A helical minibinder against an AIG1-type G domain protein

The surface this binder covers has two parts: a helix with exposed leucine, isoleucine and methionine side chains, and a neighboring polar patch rich in arginine. It belongs to an AIG1-type G domain-containing protein from Percomorphaceae. The binder has 81 residues in three helices.

Target sequence: MLHLNLYFLCASGAAASPVKLSSSFEFLPPNMSELRVVLLGNSWSQRSSVGNFILEETKFNTEAEPDSCLTVSGRVKEQEIVLINTPDLLHPNIPEYRLRRNIGTCERLSDPGPHVFLLVLQPEDFTEEHKLKLCRVLNLFSHQSFDLSLVLISTPREESPGLMDKYHQHPPLKEMIRDCHYRFLWQKDLEPPELLTRLGQVVKEHDGEHLNCRFHIQTLHMKIIMMLNGKSSDDMRPHSLSESGASASALRHSSSFEFLPPNSEL

Starting binder: SEEEKIYNEFMKEHAEIAEGLEKMGNYVRKNNLTREEIKEQALIFYERLKKLVEKYKDKSHDIKELGDFALKVFKKILEEY

A model of the two together, with the target as the first chain:
Amino acid sequence: MLHLNLYFLCASGAAASPVKLSSSFEFLPPNMSELRVVLLGNSWSQRSSVGNFILEETKFNTEAEPDSCLTVSGRVKEQEIVLINTPDLLHPNIPEYRLRRNIGTCERLSDPGPHVFLLVLQPEDFTEEHKLKLCRVLNLFSHQSFDLSLVLISTPREESPGLMDKYHQHPPLKEMIRDCHYRFLWQKDLEPPELLTRLGQVVKEHDGEHLNCRFHIQTLHMKIIMMLNGKSSDDMRPHSLSESGASASALRHSSSFEFLPPNSEL
Amino acid sequence: SEEEKIYNEFMKEHAEIAEGLEKMGNYVRKNNLTREEIKEQALIFYERLKKLVEKYKDKSHDIKELGDFALKVFKKILEEY
């Protein structure tokens, strides 16, 4: 059994999900040839492990952080998944040019643009400074990057009663989740189809459109397209990034979200 | 650092090409240029980008990769036009 965790959940009475898992993965737009996901977050090893988890095979070396972004791809249930993983961009002392260079490389590797940012966050390591740096990275891609972001909260290093309550009251984490329109999942007990389903929902909320990154090389490409078509920069706005990309539950629960719900309530 | 200086110089020249494209786009909107005339202008900017990438290709691996990508996409846009 290649996916023991999935089969275990099905055998344990989570069988109410088999139709849901099948139908949820089918929520990707039918004409979409590939899903492009940019991995950001605390550590290379955690992001690489999440990438391998999504693909259900080992494509990233979790022990060898590179100097620059890497891409891998795989096919899961007839969908091509492209993952762009980053070196640690959240270091407080990262030189500005190295940050910008890596974002530019990430834009190139995700051409014609990422569909989703998957933010892999270890609560024990996610400080206010890390949050501010992550927000800066997302803004360097585009102001619209937050609308395409999903937070994956890494499993705590120690599992004890009450530890999850501490992370439910973690201000930088809660603020990041709020800024991503309450799109989040707990990694604990998560299975690959569930993560893919949630990634697909982000894509569907934006009609399968990718981000048009504004920071780097793609700005020149936008200007060439505008020149050839006789259009201004205002006429070439990305038309898939609406504010309604927040889930309906996020819109209804805006200011009352004192406690992060478990995945079963999302 | 030398890497930072090289990166900043490349990005400055790249931005000058992008500014030129914006100015030509404004000109196209105000004037009655034919499709062929517009494509001829776009090819001029393509050659400028090609020369820029050639200038920096041996100075940084990352700049070479970014420059080659920029040229590839520009060429594809022109071919589809």

All structures and binding effects here are computed rather than measured, and may be mistaken.

At the start, binder Leu21, Phe74 and Ile77 lie along the target helix around Leu220 and Ile224. Binder Glu3 and Asp62 pair with target Arg101, and binder Glu65 with target Arg108. Each mutant is made from the best design so far and compared with it.

Once phenylalanine 45 to aspartate and glutamate 65 to arginine are introduced, the predicted interaction weakens sharply, leaving no reliable pose. Arg65 would put a positive charge against target Arg108. Phe45 has no stable target contact, so aspartate there may disturb the binder's own fold. Either substitution could be responsible.

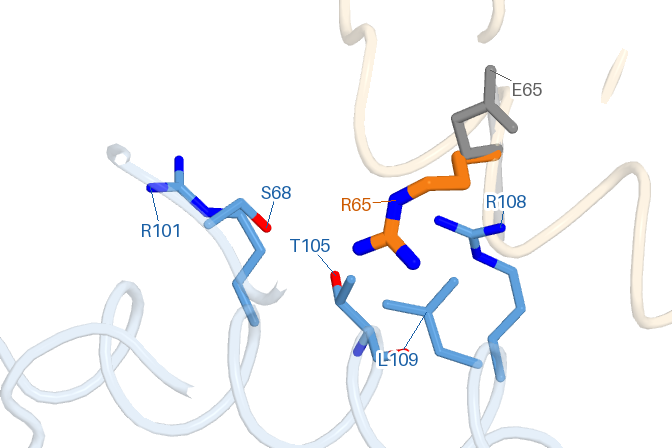
Glutamate 65 to arginine near target Arg101 and Arg108, with the old side chain gray, the new one orange and target residues blue. In every panel, a dashed line is a polar contact in that particular model; the text counts only contacts that most of the models share.

If we introduce glutamate 3 to phenylalanine with glutamate 65 to arginine, we see much looser predicted binding. The binder again has no dependable placement. The glutamates form salt bridges to target Arg101 and Arg108, and losing both is plausibly costly, though neither substitution is tested alone.

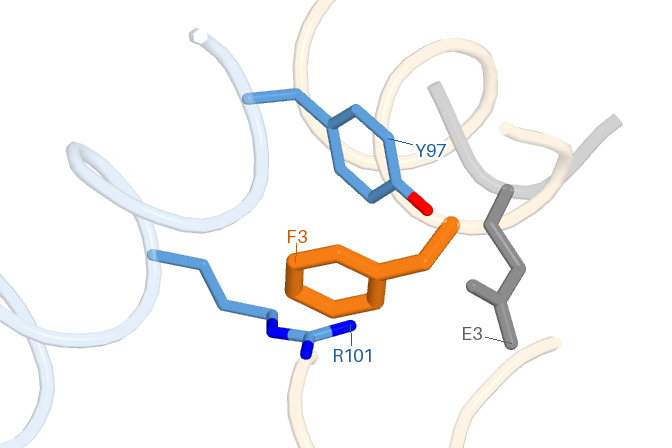
Glutamate 3 to phenylalanine beside target Tyr97 and Arg101.

If you change leucine 21 to valine, predicted binding stays about the same. Leucine touches target Leu220 and Ile224; in a shifted pose, valine keeps both and adds Lys223 and Met227. The wider contact brings no clear benefit, and the starting design stays.

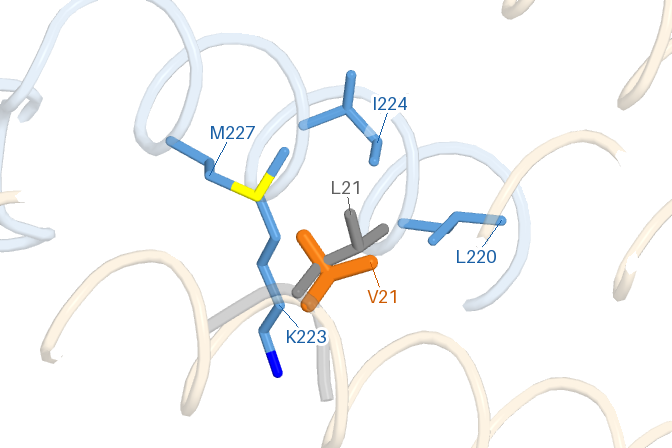
Leucine 21 to valine among target Leu220, Lys223, Ile224 and Met227.

Once glutamate 22 to lysine and phenylalanine 69 to methionine go in, the modelled interaction weakens greatly, with no trustworthy pose. Lysine replaces a salt bridge to target Lys223 with a like charge, while methionine removes a ring that rests on target Arg108, Asp111 and Ile217. Both could hurt.

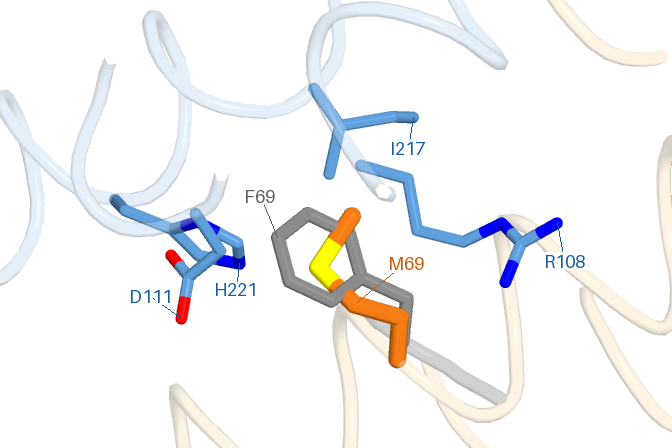
Phenylalanine 69 to methionine near target Arg108, Asp111 and Ile217.

If we introduce glutamate 22 to aspartate and phenylalanine 69 to tyrosine, we see tighter predicted binding. The pose shifts, and Asp22 keeps the bridge to target Lys223 while adding hydrogen bonds to target Ser233. Tyr69 retains the ring's contacts, reaches target His221 and hydrogen bonds to target Asp111. Preserving the old chemistry while adding polar contacts probably helps, and both substitutions are carried forward.

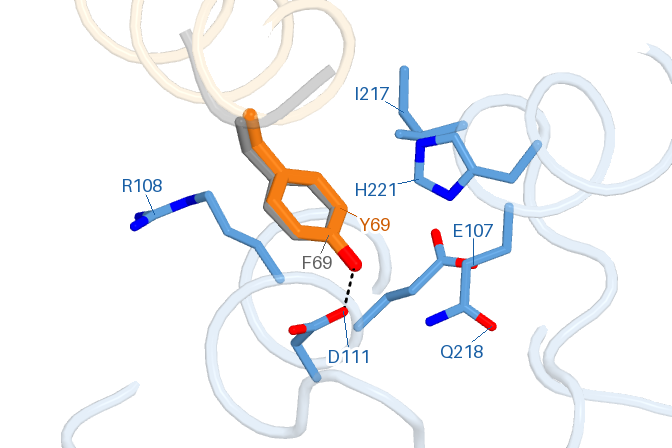
Phenylalanine 69 to tyrosine with target Arg108, Asp111, Ile217 and His221.

If you change isoleucine 38 to arginine, aspartate 62 to asparagine and tyrosine 81 to phenylalanine, computed binding stays roughly put. Positions 38 and 81 remain against target Leu228, and arginine adds a hydrogen bond to its backbone. As the binder shifts, position 62 leaves target Arg101 for Asn212, and binder Glu3 also loses its bridge to Arg101. Gains and losses may cancel; the mutant is not kept.

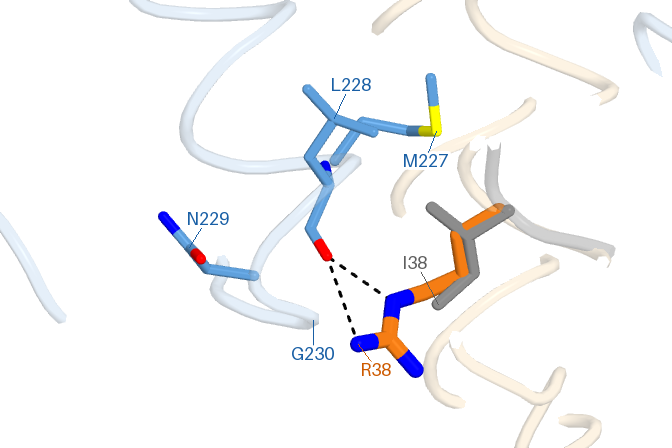
Isoleucine 38 to arginine beside target Met227, Leu228 and Asn229.

Once alanine 18 to lysine and alanine 70 to glutamate are introduced, the predicted interaction weakens. Lys18 lies against target Leu220 and Lys223, which alanine only grazes, and position 70 moves from target Ile217 to Leu220. Crowding charged groups around a hydrophobic leucine may cost more than the added contact returns.

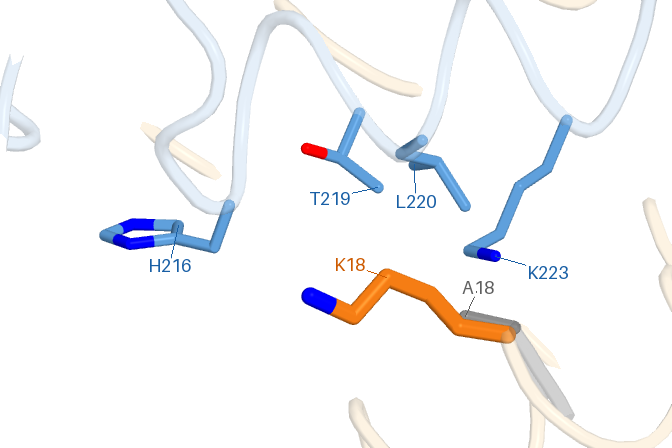
Alanine 18 to lysine near target Leu220 and Lys223.

If we introduce tyrosine 7 to leucine, leucine 66 to asparagine and phenylalanine 74 to histidine, the prediction is much looser binding, without a credible pose. Beforehand, Tyr7 spans target Tyr97, Arg100 and Arg101, Leu66 meets target Gly104, and Phe74 covers target Ile224. Removing one ring and making two hydrophobic positions polar probably undermines that packing.

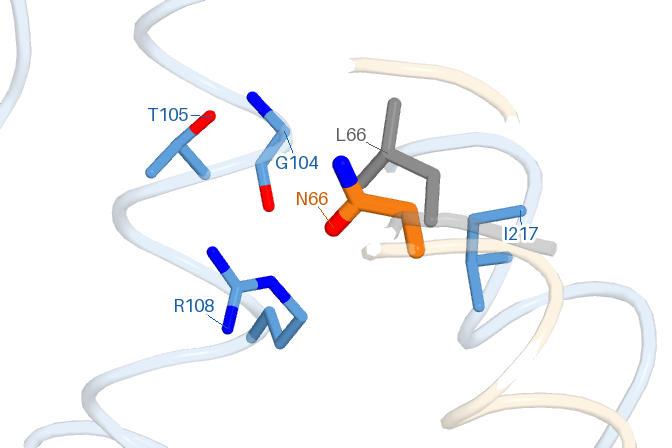
Leucine 66 to asparagine near target Gly104, Arg108 and Ile217.

If you change isoleucine 38 to arginine, aspartate 62 to asparagine and alanine 70 to serine, predicted binding goes up greatly. Arg38 hydrogen bonds to the backbone of target Leu228, position 62 trades target Arg101 for His210 and Asn212, and position 70 exchanges contact with target Ile217 for a backbone hydrogen bond to His221. The start of the binder's first helix moves from target Tyr97 and Arg101 toward Asp111, Pro112 and His210. All three substitutions are kept. The earlier mutant with Arg38 and Asn62 differs in having Ala70 and Phe81, so gaining serine, retaining Tyr81 or both may matter.

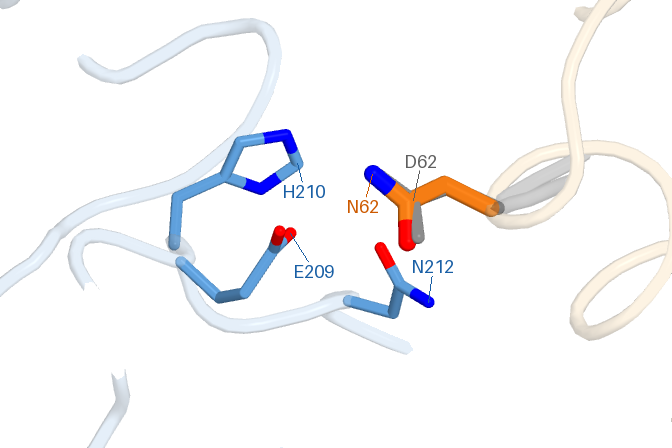
Aspartate 62 to asparagine beside target Glu209, His210 and Asn212.

Once tyrosine 69 to tryptophan and serine 70 to asparagine go in, the computed interaction weakens markedly. Tyr69 lies against target Arg214, Ile217, Gln218 and His221, hydrogen bonding to Gln218, whereas tryptophan sits on target Glu107, Arg108 and Asp111. Position 70 swaps target His221 for Gln218 and Thr219, and the binder's first helix returns toward target Tyr97. The larger pair seems not to fit the newer pose.

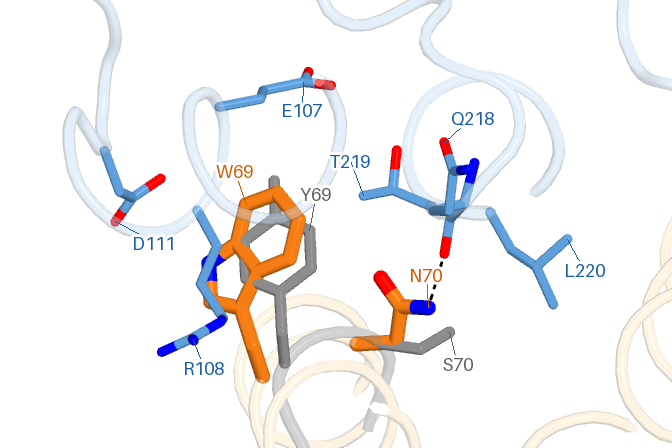
Tyrosine 69 to tryptophan and serine 70 to asparagine, with target Arg108, Asp111, Gln218 and Thr219.

If we introduce leucine 21 to valine in the best design so far, we see tighter predicted binding. Valine again adds target Lys223 and Met227 to Leu220 and Ile224, but now the pose holds. Binder Ala42 gains target Leu228 and binder His61 bonds to target Glu209, although binder Asp22 loses its salt bridge. Valine is kept; since it was neutral earlier, its value apparently depends on the surrounding interface.

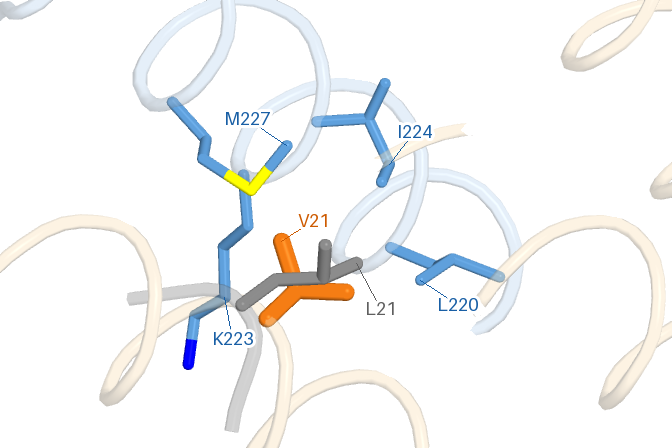
Leucine 21 to valine against target Leu220, Lys223, Ile224 and Met227.

If you change glutamate 3 to tyrosine and glutamate 65 to leucine, expected binding goes down steeply. The glutamates hydrogen bond to target His210 and Asn212, respectively. Tyrosine picks up Asn212, but leucine only brushes target Gln144, and binder Tyr7 loses target Asp111. The new contacts apparently fail to replace that polar network.

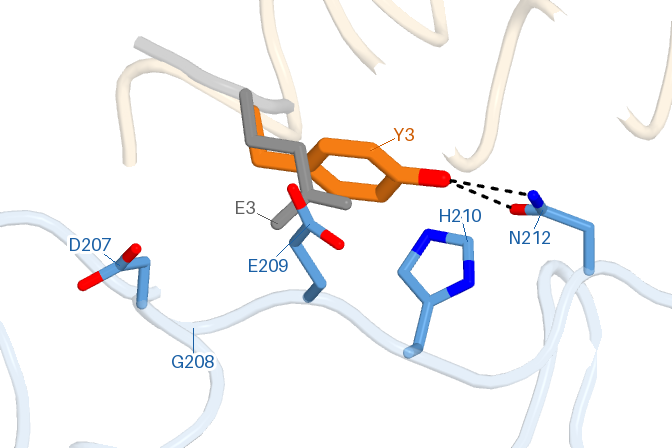
Glutamate 3 to tyrosine near target Glu209, His210 and Asn212.

Once leucine 66 to methionine is introduced, the predicted interaction weakens greatly. Leucine touches target Asn212 and Ile217, while methionine keeps only Ile217. The pose shifts, and the binder's first helix loses hydrogen bonds to target His210 and Asp111. Both side chains are hydrophobic, so leucine's branched shape probably matters here.

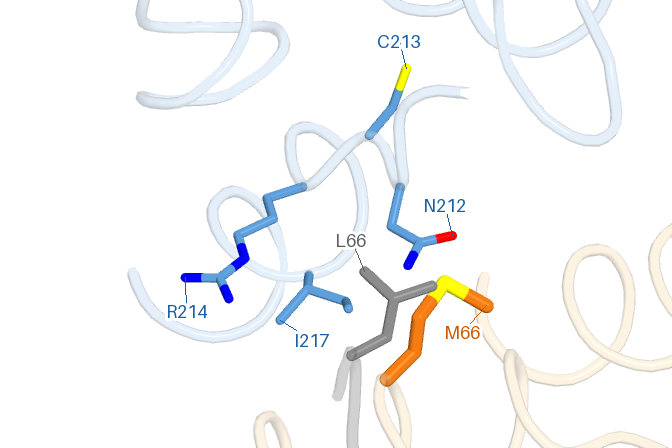
Leucine 66 to methionine beside target Asn212 and Ile217.

If we introduce glutamate 4 to lysine, we see tighter modelled binding. Glutamate hardly reaches target Asp111 and Pro112; lysine rests on both and forms a salt bridge with target Glu34. Binder Asn8 takes over from Tyr7 in hydrogen bonding to Asp111. A positive charge likely suits this acidic corner, and the substitution is kept.

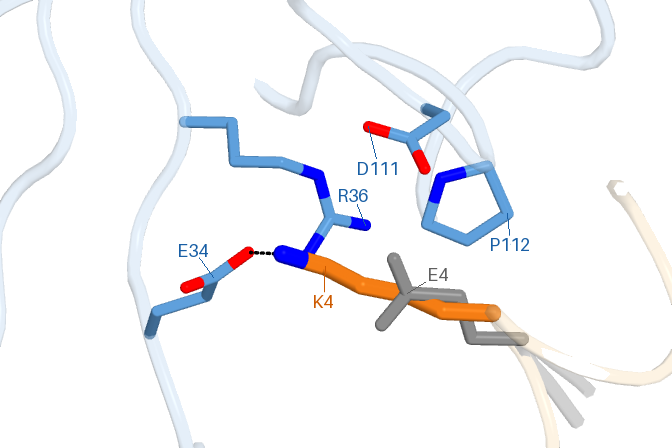
Glutamate 4 to lysine with target Glu34, Arg36, Asp111 and Pro112.

If you change histidine 14 to arginine, serine 70 to methionine and isoleucine 77 to leucine, predicted binding goes down sharply. Position 14 leaves target Ile217 and Leu220 for His216, while Met70 moves against the vacated pair. Position 77 keeps target Ile225 but loses His221. The fit along the target helix probably suffers, though no single substitution can be blamed.

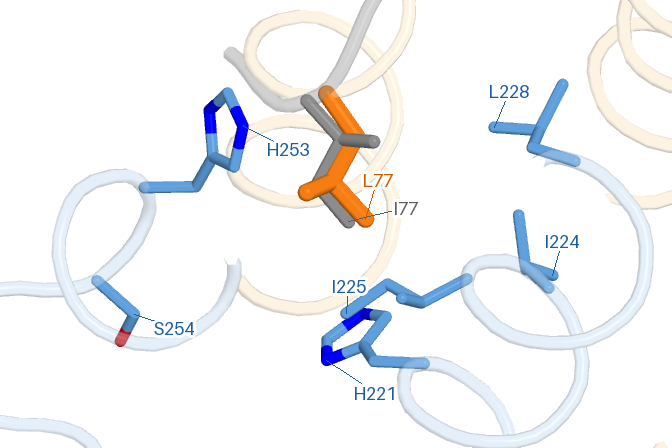
Isoleucine 77 to leucine near target His221, Ile224 and Ile225.

Once alanine 42 to glutamate is introduced, the computed interaction weakens severely, and no convincing pose remains. Alanine sits against target Leu228, where a larger, charged side chain likely finds too little room or water.

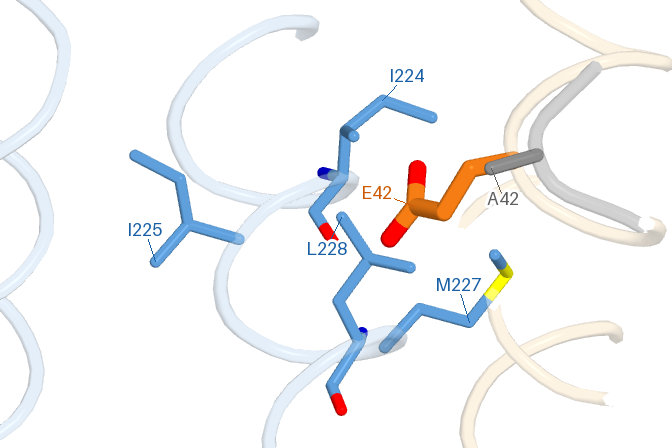
Alanine 42 to glutamate beside target Ile224, Met227 and Leu228.

The best design overall is the mutant that added Lys4, which also carries Val21, Asp22, Arg38, Asn62, Tyr69 and Ser70. It is predicted to bind far better than the start, with a confidently modelled interface.

Final binder: SEEKKIYNEFMKEHAEIAEGVDKMGNYVRKNNLTREERKEQALIFYERLKKLVEKYKDKSHNIKELGDYSLKVFKKILEEY

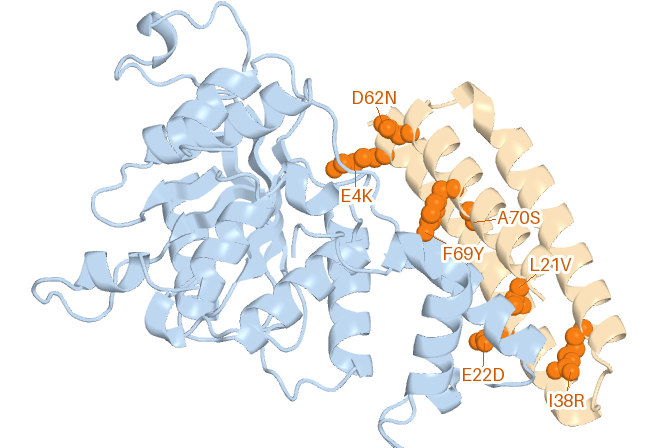
The whole final complex, with the target pale blue, the binder pale orange and side chains that differ from the start as orange spheres.

The predictions favor a closely fitted, largely hydrophobic face against the target helix from Ile217 to Leu228. On the binder, that means compact Val21, small Ala42 and branched Leu66, supported by Met11, His14, Phe74 and Ile77. Tyr69 supplies a ring that can also hydrogen bond, next to a small Ser70, while Arg38 and Tyr81 bond to the backbone of target Leu228.

Around that face, they favor matched polar partners: binder Lys4 for target Glu34, binder Asn8 for target Asp111, binder Asp22 for target Lys223, and binder Glu3, Asn62 and Glu65 for the target loop at His210 and Asn212. Single substitutions argue against glutamate at binder position 42 and methionine at 66. Less certainly, because they come only in combinations, the predictions also disfavor positive charge at 22 or 65, polar replacements at 66 and 74, tryptophan at 69, and side chains larger than serine at 70.